The target is Glucans biosynthesis protein D from Gammaproteobacteria.

Target sequence, possibly a single domain: MNTNPEKWARRFAVDFVGGDLKAAAPKGIEPVITLSSGEAKQIEILYIEPIDGYRIQFDWYPTSDSTDPVDMRMYLRCQGDAISETWLYQYFPPAPDKRQYVDDRVMS

Starting nanobody, numbered sequentially along the chain: QLQLVESGGGLVQAGGSMRLSCAASGSISNYIMGWHRQAPGKQRELVAAIFFRSTSYDDSVKGRFTISRDNTKNTVYLQMNSLKVEDTAVYYCARAKFGTNDYDYWGQGTQVTVSS

Folding the sequences together gives this model.
Amino acid sequence: MNTNPEKWARRFAVDFVGGDLKAAAPKGIEPVITLSSGEAKQIEILYIEPIDGYRIQFDWYPTSDSTDPVDMRMYLRCQGDAISETWLYQYFPPAPDKRQYVDDRVMS
Amino acid sequence: QLQLVESGGGLVQAGGSMRLSCAASGSISNYIMGWHRQAPGKQRELVAAIFFRSTSYDDSVKGRFTISRDNTKNTVYLQMNSLKVEDTAVYYCARAKFGTNDYDYWGQGTQVTVSS
């Protein structure tokens, strides 16, 4: 869930696994995210015990009303070196009139 | 704001062992936790780091020092074995966010003195 209720955003979560990640983690794992449009914010890493891996979460914020596809690319870096495969995704954002925040706390 | 408090330091003879503890006032689960040391007249250096189940060590302490954590107690430990005079330093506990070497919270430090 995004943390800015005045702006709509879409949350993404990507899981990465592998022994190179575990060795690199205490040295600092840096997600490198490239987007054809919009901005990635609230970037977080979580350890996911059932898969013995790391989940990278980010909120995608549009920077325009465009519904053009957004090409997304992410890989993980440690001390300047790539340490993961590249995640590739094409996201199709909804039309602006479908971009609405829903506050579930008020209804419960 | 997070507070880190080290304990367990003191005087020990070379070849001896000592365990340092670092109590955190908040959660450390999703952060890199590191032990650093600063000897007199030298720059502070990273000795050991832990992120979830993964650890790394400076070459000078590999096989002698072990970093561990207990997330239910928000505590990080440094077990130091086969201590040498050159391990004499102030030892600091610190926290960093993933993806950086930018340790943003530091304890006040605990003195470890190794005598021959």
């Amino acid at each position: 869930m995004n943390t800015n209720p005045e702006k709509w955003a879409r949350r993404f979560a990507v899981d990465f696994v592998g022994g190179d990640l575990k060795a690199a983690a205490p040295k600092g794992i840096e997600p490198v995210i490239t987007l054809s449009s919009g901005e990635a914010k609230q970037i977080e890493i979580l350890y996911i015990e059932p898969i013995d891996g790391y989940r990278i979460q980010f909120d995608w914020y549009p920077t325009s009303d465009s519904t053009d596809p957004v090409d997304m690319r992410m890989y993980l870096r440690c001390q300047g070196d790539a340490i993961s495969e590249t995640w590739l995704y094409q996201y199709f954002p909804p039309a602006p009139d479908k971009r609405q925040y829903v506050d579930d706390r008020v209804m419960s | 704001q997070l507070q880190l408090v080290e304990s367990g330091g003191g005087l020990v003879q070379a070849g001896g062992s000592m365990r340092l503890s670092c109590a955190a006032s908040g959660s450390i689960s999703n952060y890199i936790m590191g032990w650093h040391r600063q000897a007199p007249g030298k720059q502070r250096e990273l000795v050991a780091a832990i992120f979830f189940r993964s650890t790394s060590y400076d070459d000078s302490v590999k096989g002698r020092f072990t970093i561990s954590r207990d997330n239910t107690k928000n505590t990080v430990y440094l077990q130091m074995n086969s201590l040498k005079v050159e391990d004499t330093a102030v030892y600091y506990c610190a926290r960093a966010k993933f993806g950086t070497n930018d340790y943003d919270y530091w304890g006040q430090g605990t003195q470890v003195t190794v005598s021959s």

Every structure and binding verdict here comes from computation, and none from experiment.

## Mutant 1: G99R

Does G99R compromise binding relative to the starting nanobody? No, it is a predicted improvement. In the binder's CDR3, G99 makes a backbone hydrogen bond with target I29. Arginine gives up that bond but lies against target E30 and forms a salt bridge with it. Binder K97 also gains a salt bridge to target E44 and a hydrogen bond to the backbone of target I43, while binder I32 leaves target P26. The new charge pairs probably outweigh the losses. This mutant becomes the template, the best design so far, on which later substitutions are made and judged.

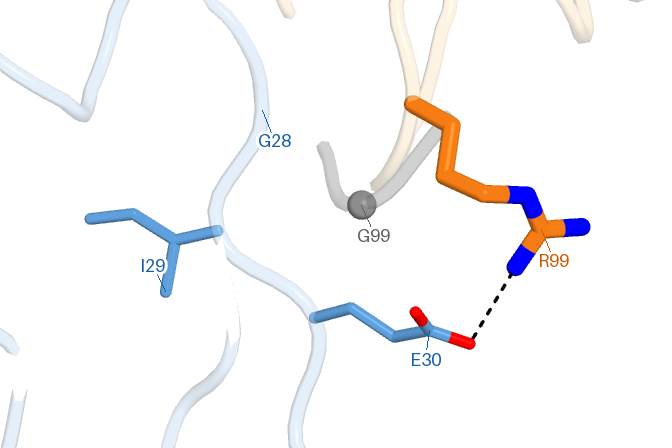
G99R beside target G28, I29 and E30, with the old side chain gray, the new one orange and target residues blue. The close-ups each come from a single predicted structure, whose polar contacts are dashed; some don't hold up in repeat predictions, and the text doesn't count them.

## Mutant 2: S54W+T55L

What verdict would you give S54W+T55L for binding the target? Unfavourable; predicted binding drops sharply. In the template's CDR2, S54 hydrogen-bonds to the backbone of target K22 and rests on target P26, which binder T55 only grazes. The mutant cannot be placed reliably on the target. Tryptophan may be too bulky here, but its effect cannot be separated from the leucine's.

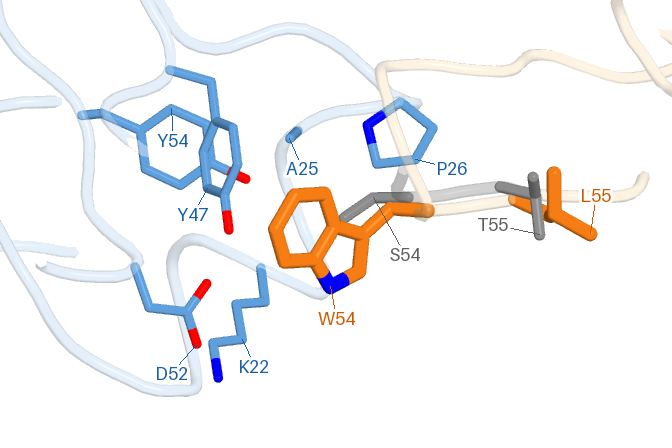
S54W+T55L near target K22, P26, Y47 and Y54.

## Mutant 3: I50L

What happens to binding in the I50L mutant? It is predicted to fall a long way. Either side chain at this CDR2 position hardly reaches target P26, yet binder F52 loses contact with target L46, and binder F98 with target I29. Direct contacts do not explain so large a loss; isoleucine may help hold the binding loops in shape.

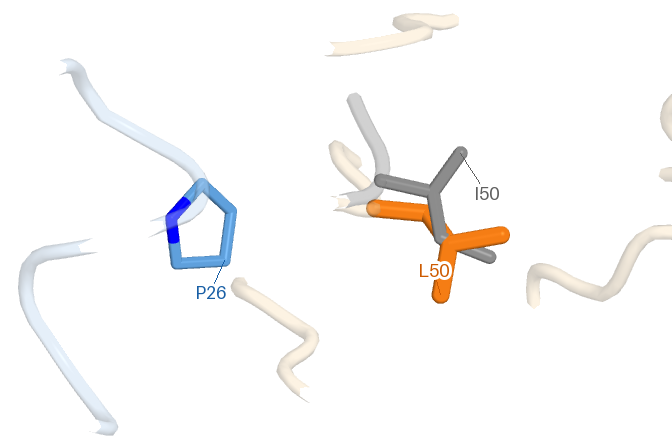
I50L with target P26.

## Mutant 4: R53K+S56V

Does R53K+S56V compromise binding relative to the template? No, the prediction is a near match. In CDR2, lysine preserves the salt bridge from binder R53 to target E49 and adds contact with target Y47, while valine sits on target P26 as binder S56 does. Binder F98 slips off target I29. Both replacements seem able to do the old jobs, and the template stays unchanged.

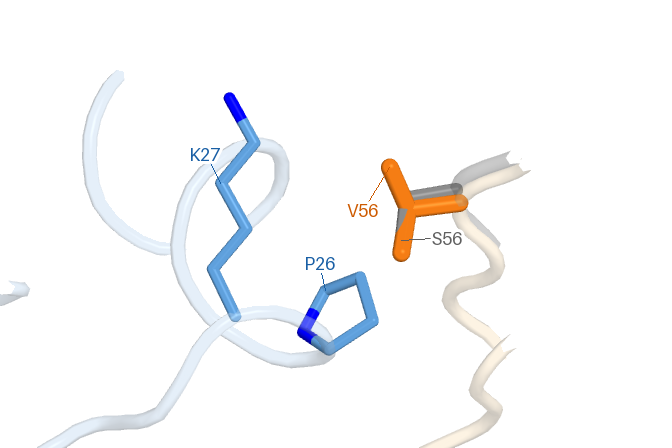
S56V beside target P26 and K27.

## Mutant 5: I50F+F98A

How would you judge I50F+F98A for binding? Unfavourable; computed binding is far weaker, and no dependable pose emerges. The template's F98, in CDR3, lies against target I29, E30, P31, I43 and I45, and alanine removes the ring covering that largely hydrophobic patch. Phenylalanine also enlarges binder position 50, already sensitive to leucine. Either substitution could be responsible.

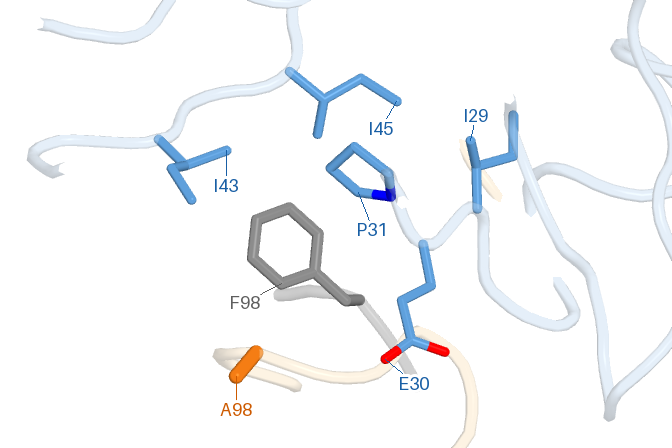
F98A laid onto the template's pose, with target I29, P31, I43 and I45.

## Mutant 6: F51Y

What becomes of binding with F51Y? It is expected to fall steeply. Binder F51, in CDR2, nestles against target A25, I45 and Y54. Tyrosine adds only a hydroxyl, yet the mutant has no trustworthy pose. That hydrophobic spot plausibly lacks either room or a hydrogen-bond partner for the added group.

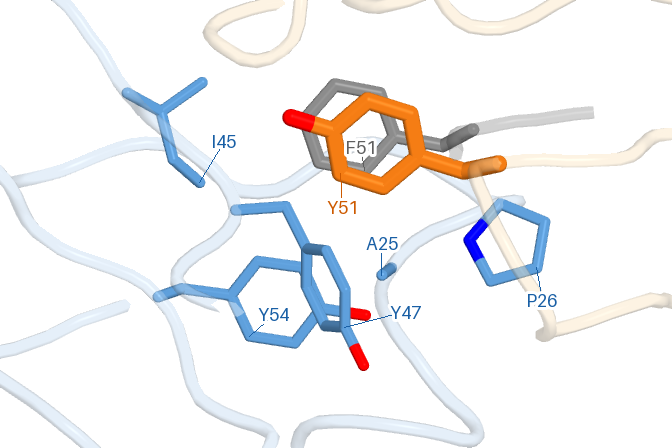
F51Y among target A25, P26, I45 and Y54.

## Mutant 7: N30D

Does N30D weaken binding compared with the template? Yes, it is predicted to. Binder N30, in CDR1, only brushes target I45 and L46. Aspartate brings a negative charge close to target E44, and the repulsion probably costs more than a new contact between binder R53 and target Y47 returns.

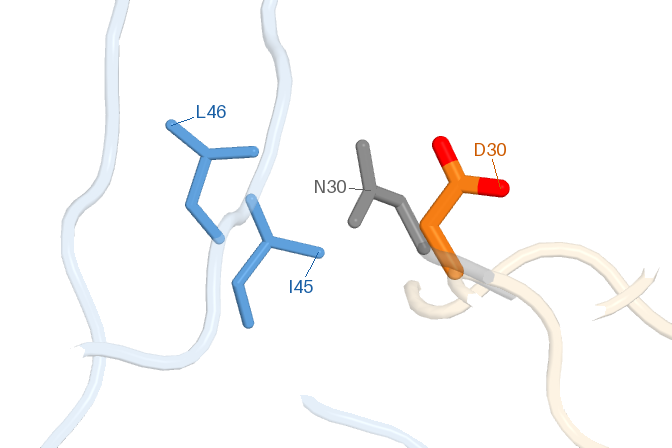
N30D near target I45 and L46.

## Mutant 8: S54D

What verdict does S54D earn? Favourable; predicted binding goes up. Binder S54 hydrogen-bonds to the backbone of target K22. Aspartate instead forms a salt bridge with that lysine, stays on target P26 and hydrogen-bonds to target Y54. The same tyrosine gains a hydrogen bond with the backbone of binder F51 and contact with binder F52, although binder F98 leaves target I29. A short acidic side chain appears to knit CDR2 to this surface. The template now carries G99R+S54D.

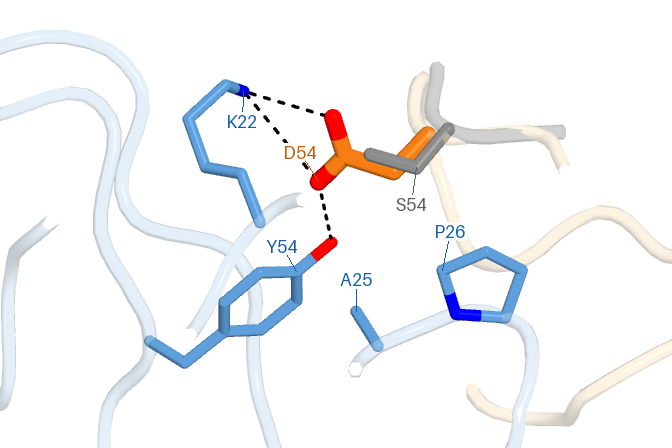
S54D with target K22, A25, P26 and Y54.

## Mutant 9: R99P

What happens to binding with R99P? It goes down in the prediction. Proline at binder position 99 restores the backbone hydrogen bond with target I29 and touches target P31, but forfeits arginine's salt bridge to target E30. Binder K97 also loses its bonds to target I43 and E44. Gains elsewhere, including a hydrogen bond from binder N101 to the backbone of target K27, apparently fail to compensate.

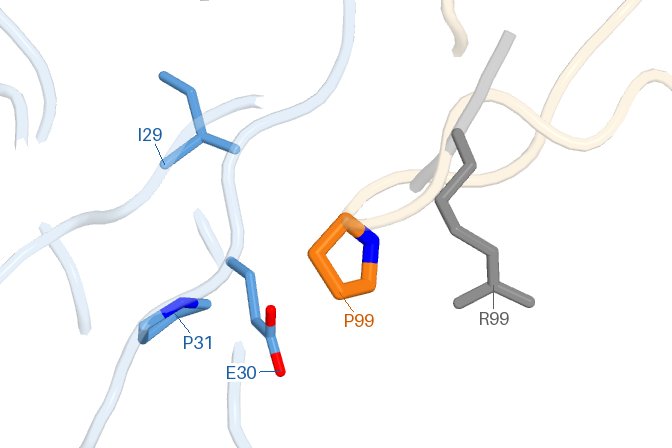
R99P near target I29, E30 and P31, with the template laid onto the mutant's pose.

## Mutant 10: A49Y

Does A49Y compromise binding? Yes, severely, according to the prediction. Binder A49, in CDR2, sets its methyl group against target P26. With tyrosine there is no reliable pose, which suggests that the gap is too narrow for a ring.

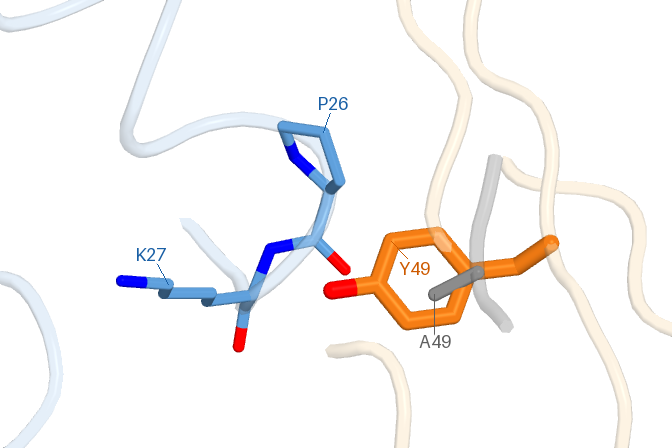
A49Y beside target P26 and K27.

## Mutant 11: F51V+R99P

What verdict would you give F51V+R99P? Favourable; modelled binding rises. The pose shifts, and binder V51 sits on target A25 and P26, giving up phenylalanine's contacts with target I45 and Y54. Binder P99 trades the salt bridge to target E30 for a backbone hydrogen bond with target I29 and packing against I29 and I45. Binder I32 returns to target P26.

R99P alone does worse on this same template, so valine makes the difference when proline is present. Perhaps the smaller residue lets the binder settle where proline fits better, though F51V is never tested alone. Both substitutions join D54 in the template.

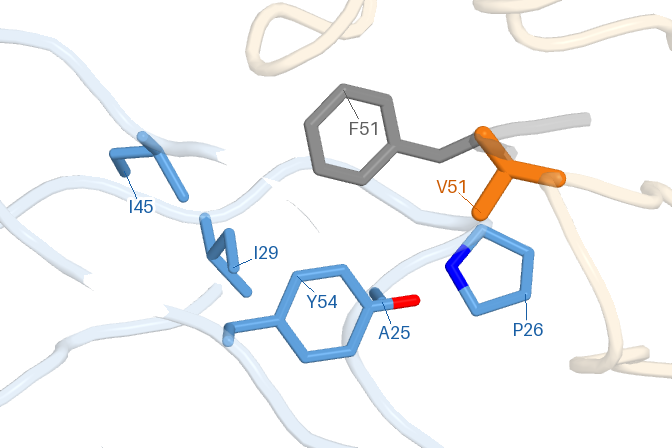
F51V among target A25, P26, I29, I45 and Y54.

## Mutant 12: A49I

How does binding respond to A49I? It is predicted to drop heavily. Binder A49 still rests on target P26 in the shifted template, and isoleucine leaves no convincing pose. Since the side chain remains nonpolar, size is the likely obstacle.

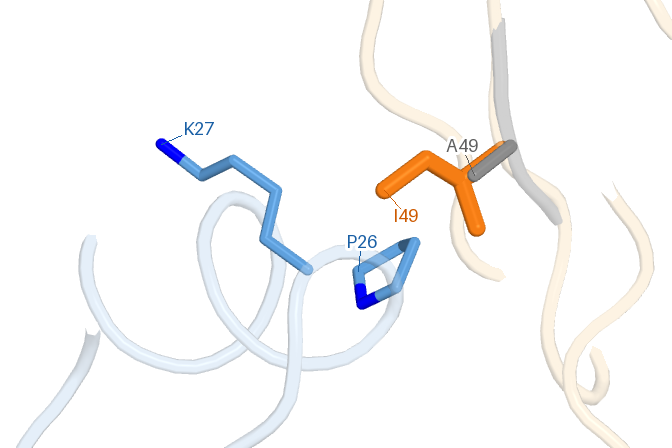
A49I laid onto the template's pose, with target P26 and K27.

## Mutant 13: R53K

Does R53K cost any binding relative to the template? No, computed binding is about level. Lysine keeps the salt bridge from binder position 53 to target E49 and adds contact with target Y47. As in mutant 4, either positive side chain seems to serve. The template retains arginine.

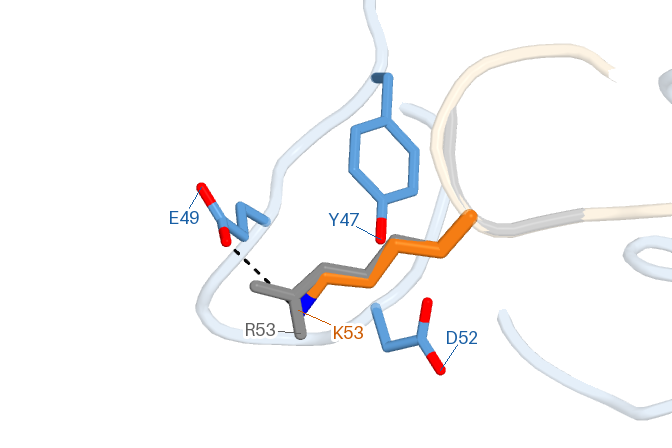
R53K with target Y47, E49 and D52.

## Mutant 14: F98M

How would you rate F98M for binding? Unfavourable; predicted binding falls greatly. Methionine touches target I29, I45 and Y54 just as binder F98 does, while binder R53 loses its packing against target E49 but keeps the salt bridge. These contacts hardly account for the drop. A rigid, flat ring may fill the patch better than a flexible chain.

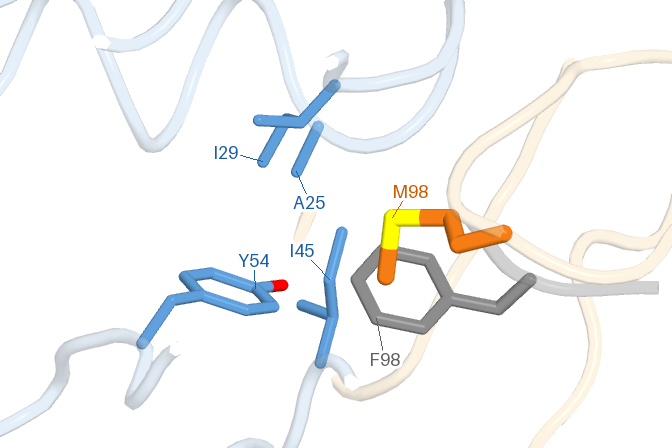
F98M among target A25, I29, I45 and Y54.

## Mutant 15: A49K

What happens to binding in the A49K mutant? It is expected to be far weaker. A long, charged chain replaces the binder's methyl group against target P26, and no pose can be assigned with confidence. Aromatic, aliphatic and charged replacements all fare badly here, pointing to a shortage of space.

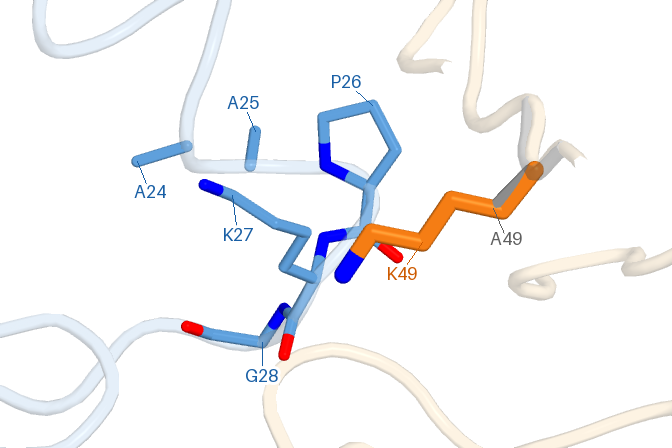
A49K laid onto the template's pose, near target A25, P26 and K27.

## Mutant 16: F52N

Does F52N compromise binding? Yes, modelled binding declines. Binder F52, in CDR2, lies against target Y47 and Y54. Asparagine still touches the first tyrosine but exchanges packing on the second for a hydrogen bond. That bond is probably worth less than the aromatic contact it replaces.

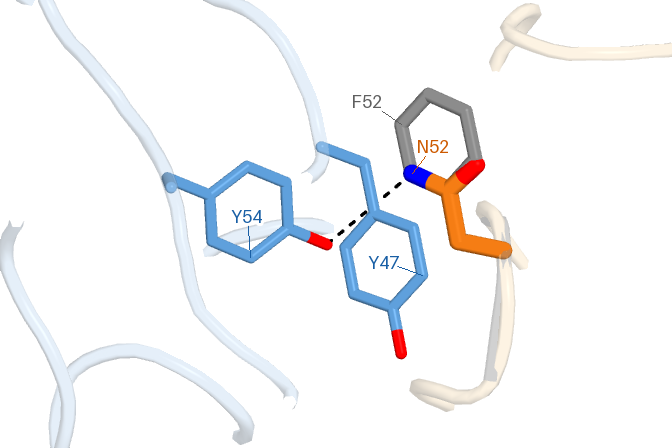
F52N beside target Y47 and Y54.

## Mutant 17: I50M+D54M

What is your verdict on I50M+D54M? Unfavourable; predicted binding goes far down. Binder M54 touches target K22, P26 and Y47 but lacks aspartate's salt bridge to K22 and hydrogen bond to target Y54. Binder F52 also leaves that tyrosine. Binder M50, like isoleucine, only skims target P26. The lost polar bonds are a plausible cause, but position 50 is sensitive too, so the blame cannot be assigned.

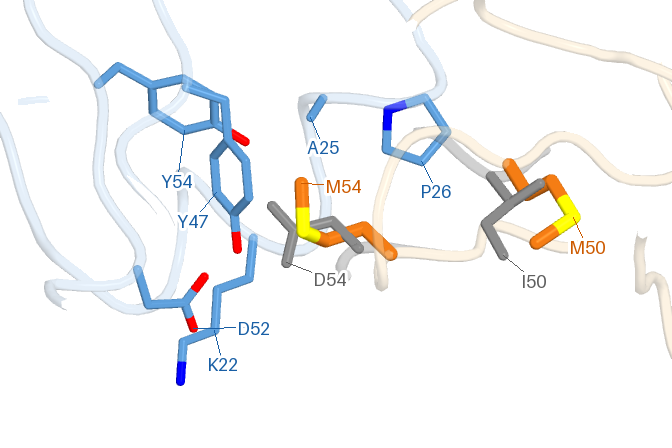
I50M+D54M with target K22, P26, Y47 and Y54.

## Mutant 18: S56M

Where does binding go with S56M? It is predicted to stay put. Methionine touches target P26 and K27, as binder S56 does. With valine also tolerated, this position seems to have spare room but little to gain. The template keeps serine.

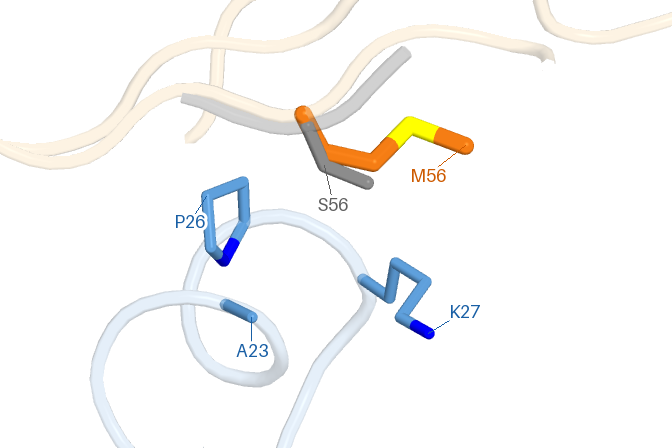
S56M near target A23, P26 and K27.

## What the target wants

The best design overall is mutant 11, which differs from the start by F51V+S54D+G99P and is predicted to bind far better.

Its sequence: QLQLVESGGGLVQAGGSMRLSCAASGSISNYIMGWHRQAPGKQRELVAAIVFRDTSYDDSVKGRFTISRDNTKNTVYLQMNSLKVEDTAVYYCARAKFPTNDYDYWGQGTQVTVSS

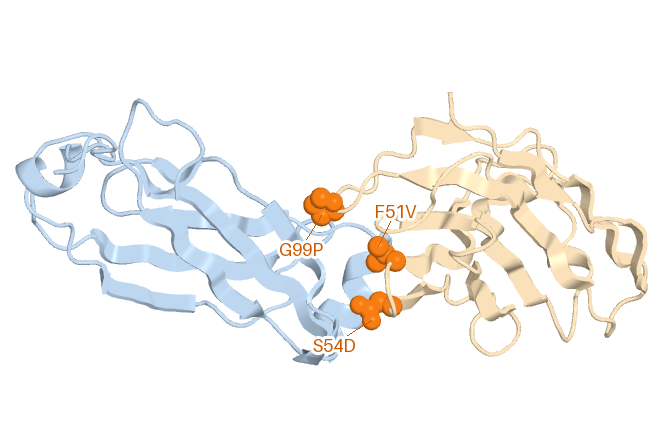
The final complex, with the target pale blue, the binder pale orange and the side chains that differ from the start as orange spheres.

The predictions favour a binder that fits closely around target A25 and P26, using a tiny alanine at position 49 and valine at 51, the latter paired with proline at 99. They favour aromatic rings at binder 52, against target Y47 and Y54, and at binder 98, against target I29, I45 and Y54. Backbone hydrogen bonds to target I29 and K27 further secure CDR3. Charges do best when complementary: aspartate at binder 54 for target K22, and arginine or lysine at binder 53 for target E49.

Binder position 56 is permissive, whereas I50 is best kept despite its scant contact. The predictions argue against larger residues at binder 49, tyrosine at 51, removing the ring at 52 or 98, and a negative charge at 30 near target E44. Binder positions 51 and 99 are best chosen together, since proline trails arginine alongside F51 yet belongs to the best design alongside V51.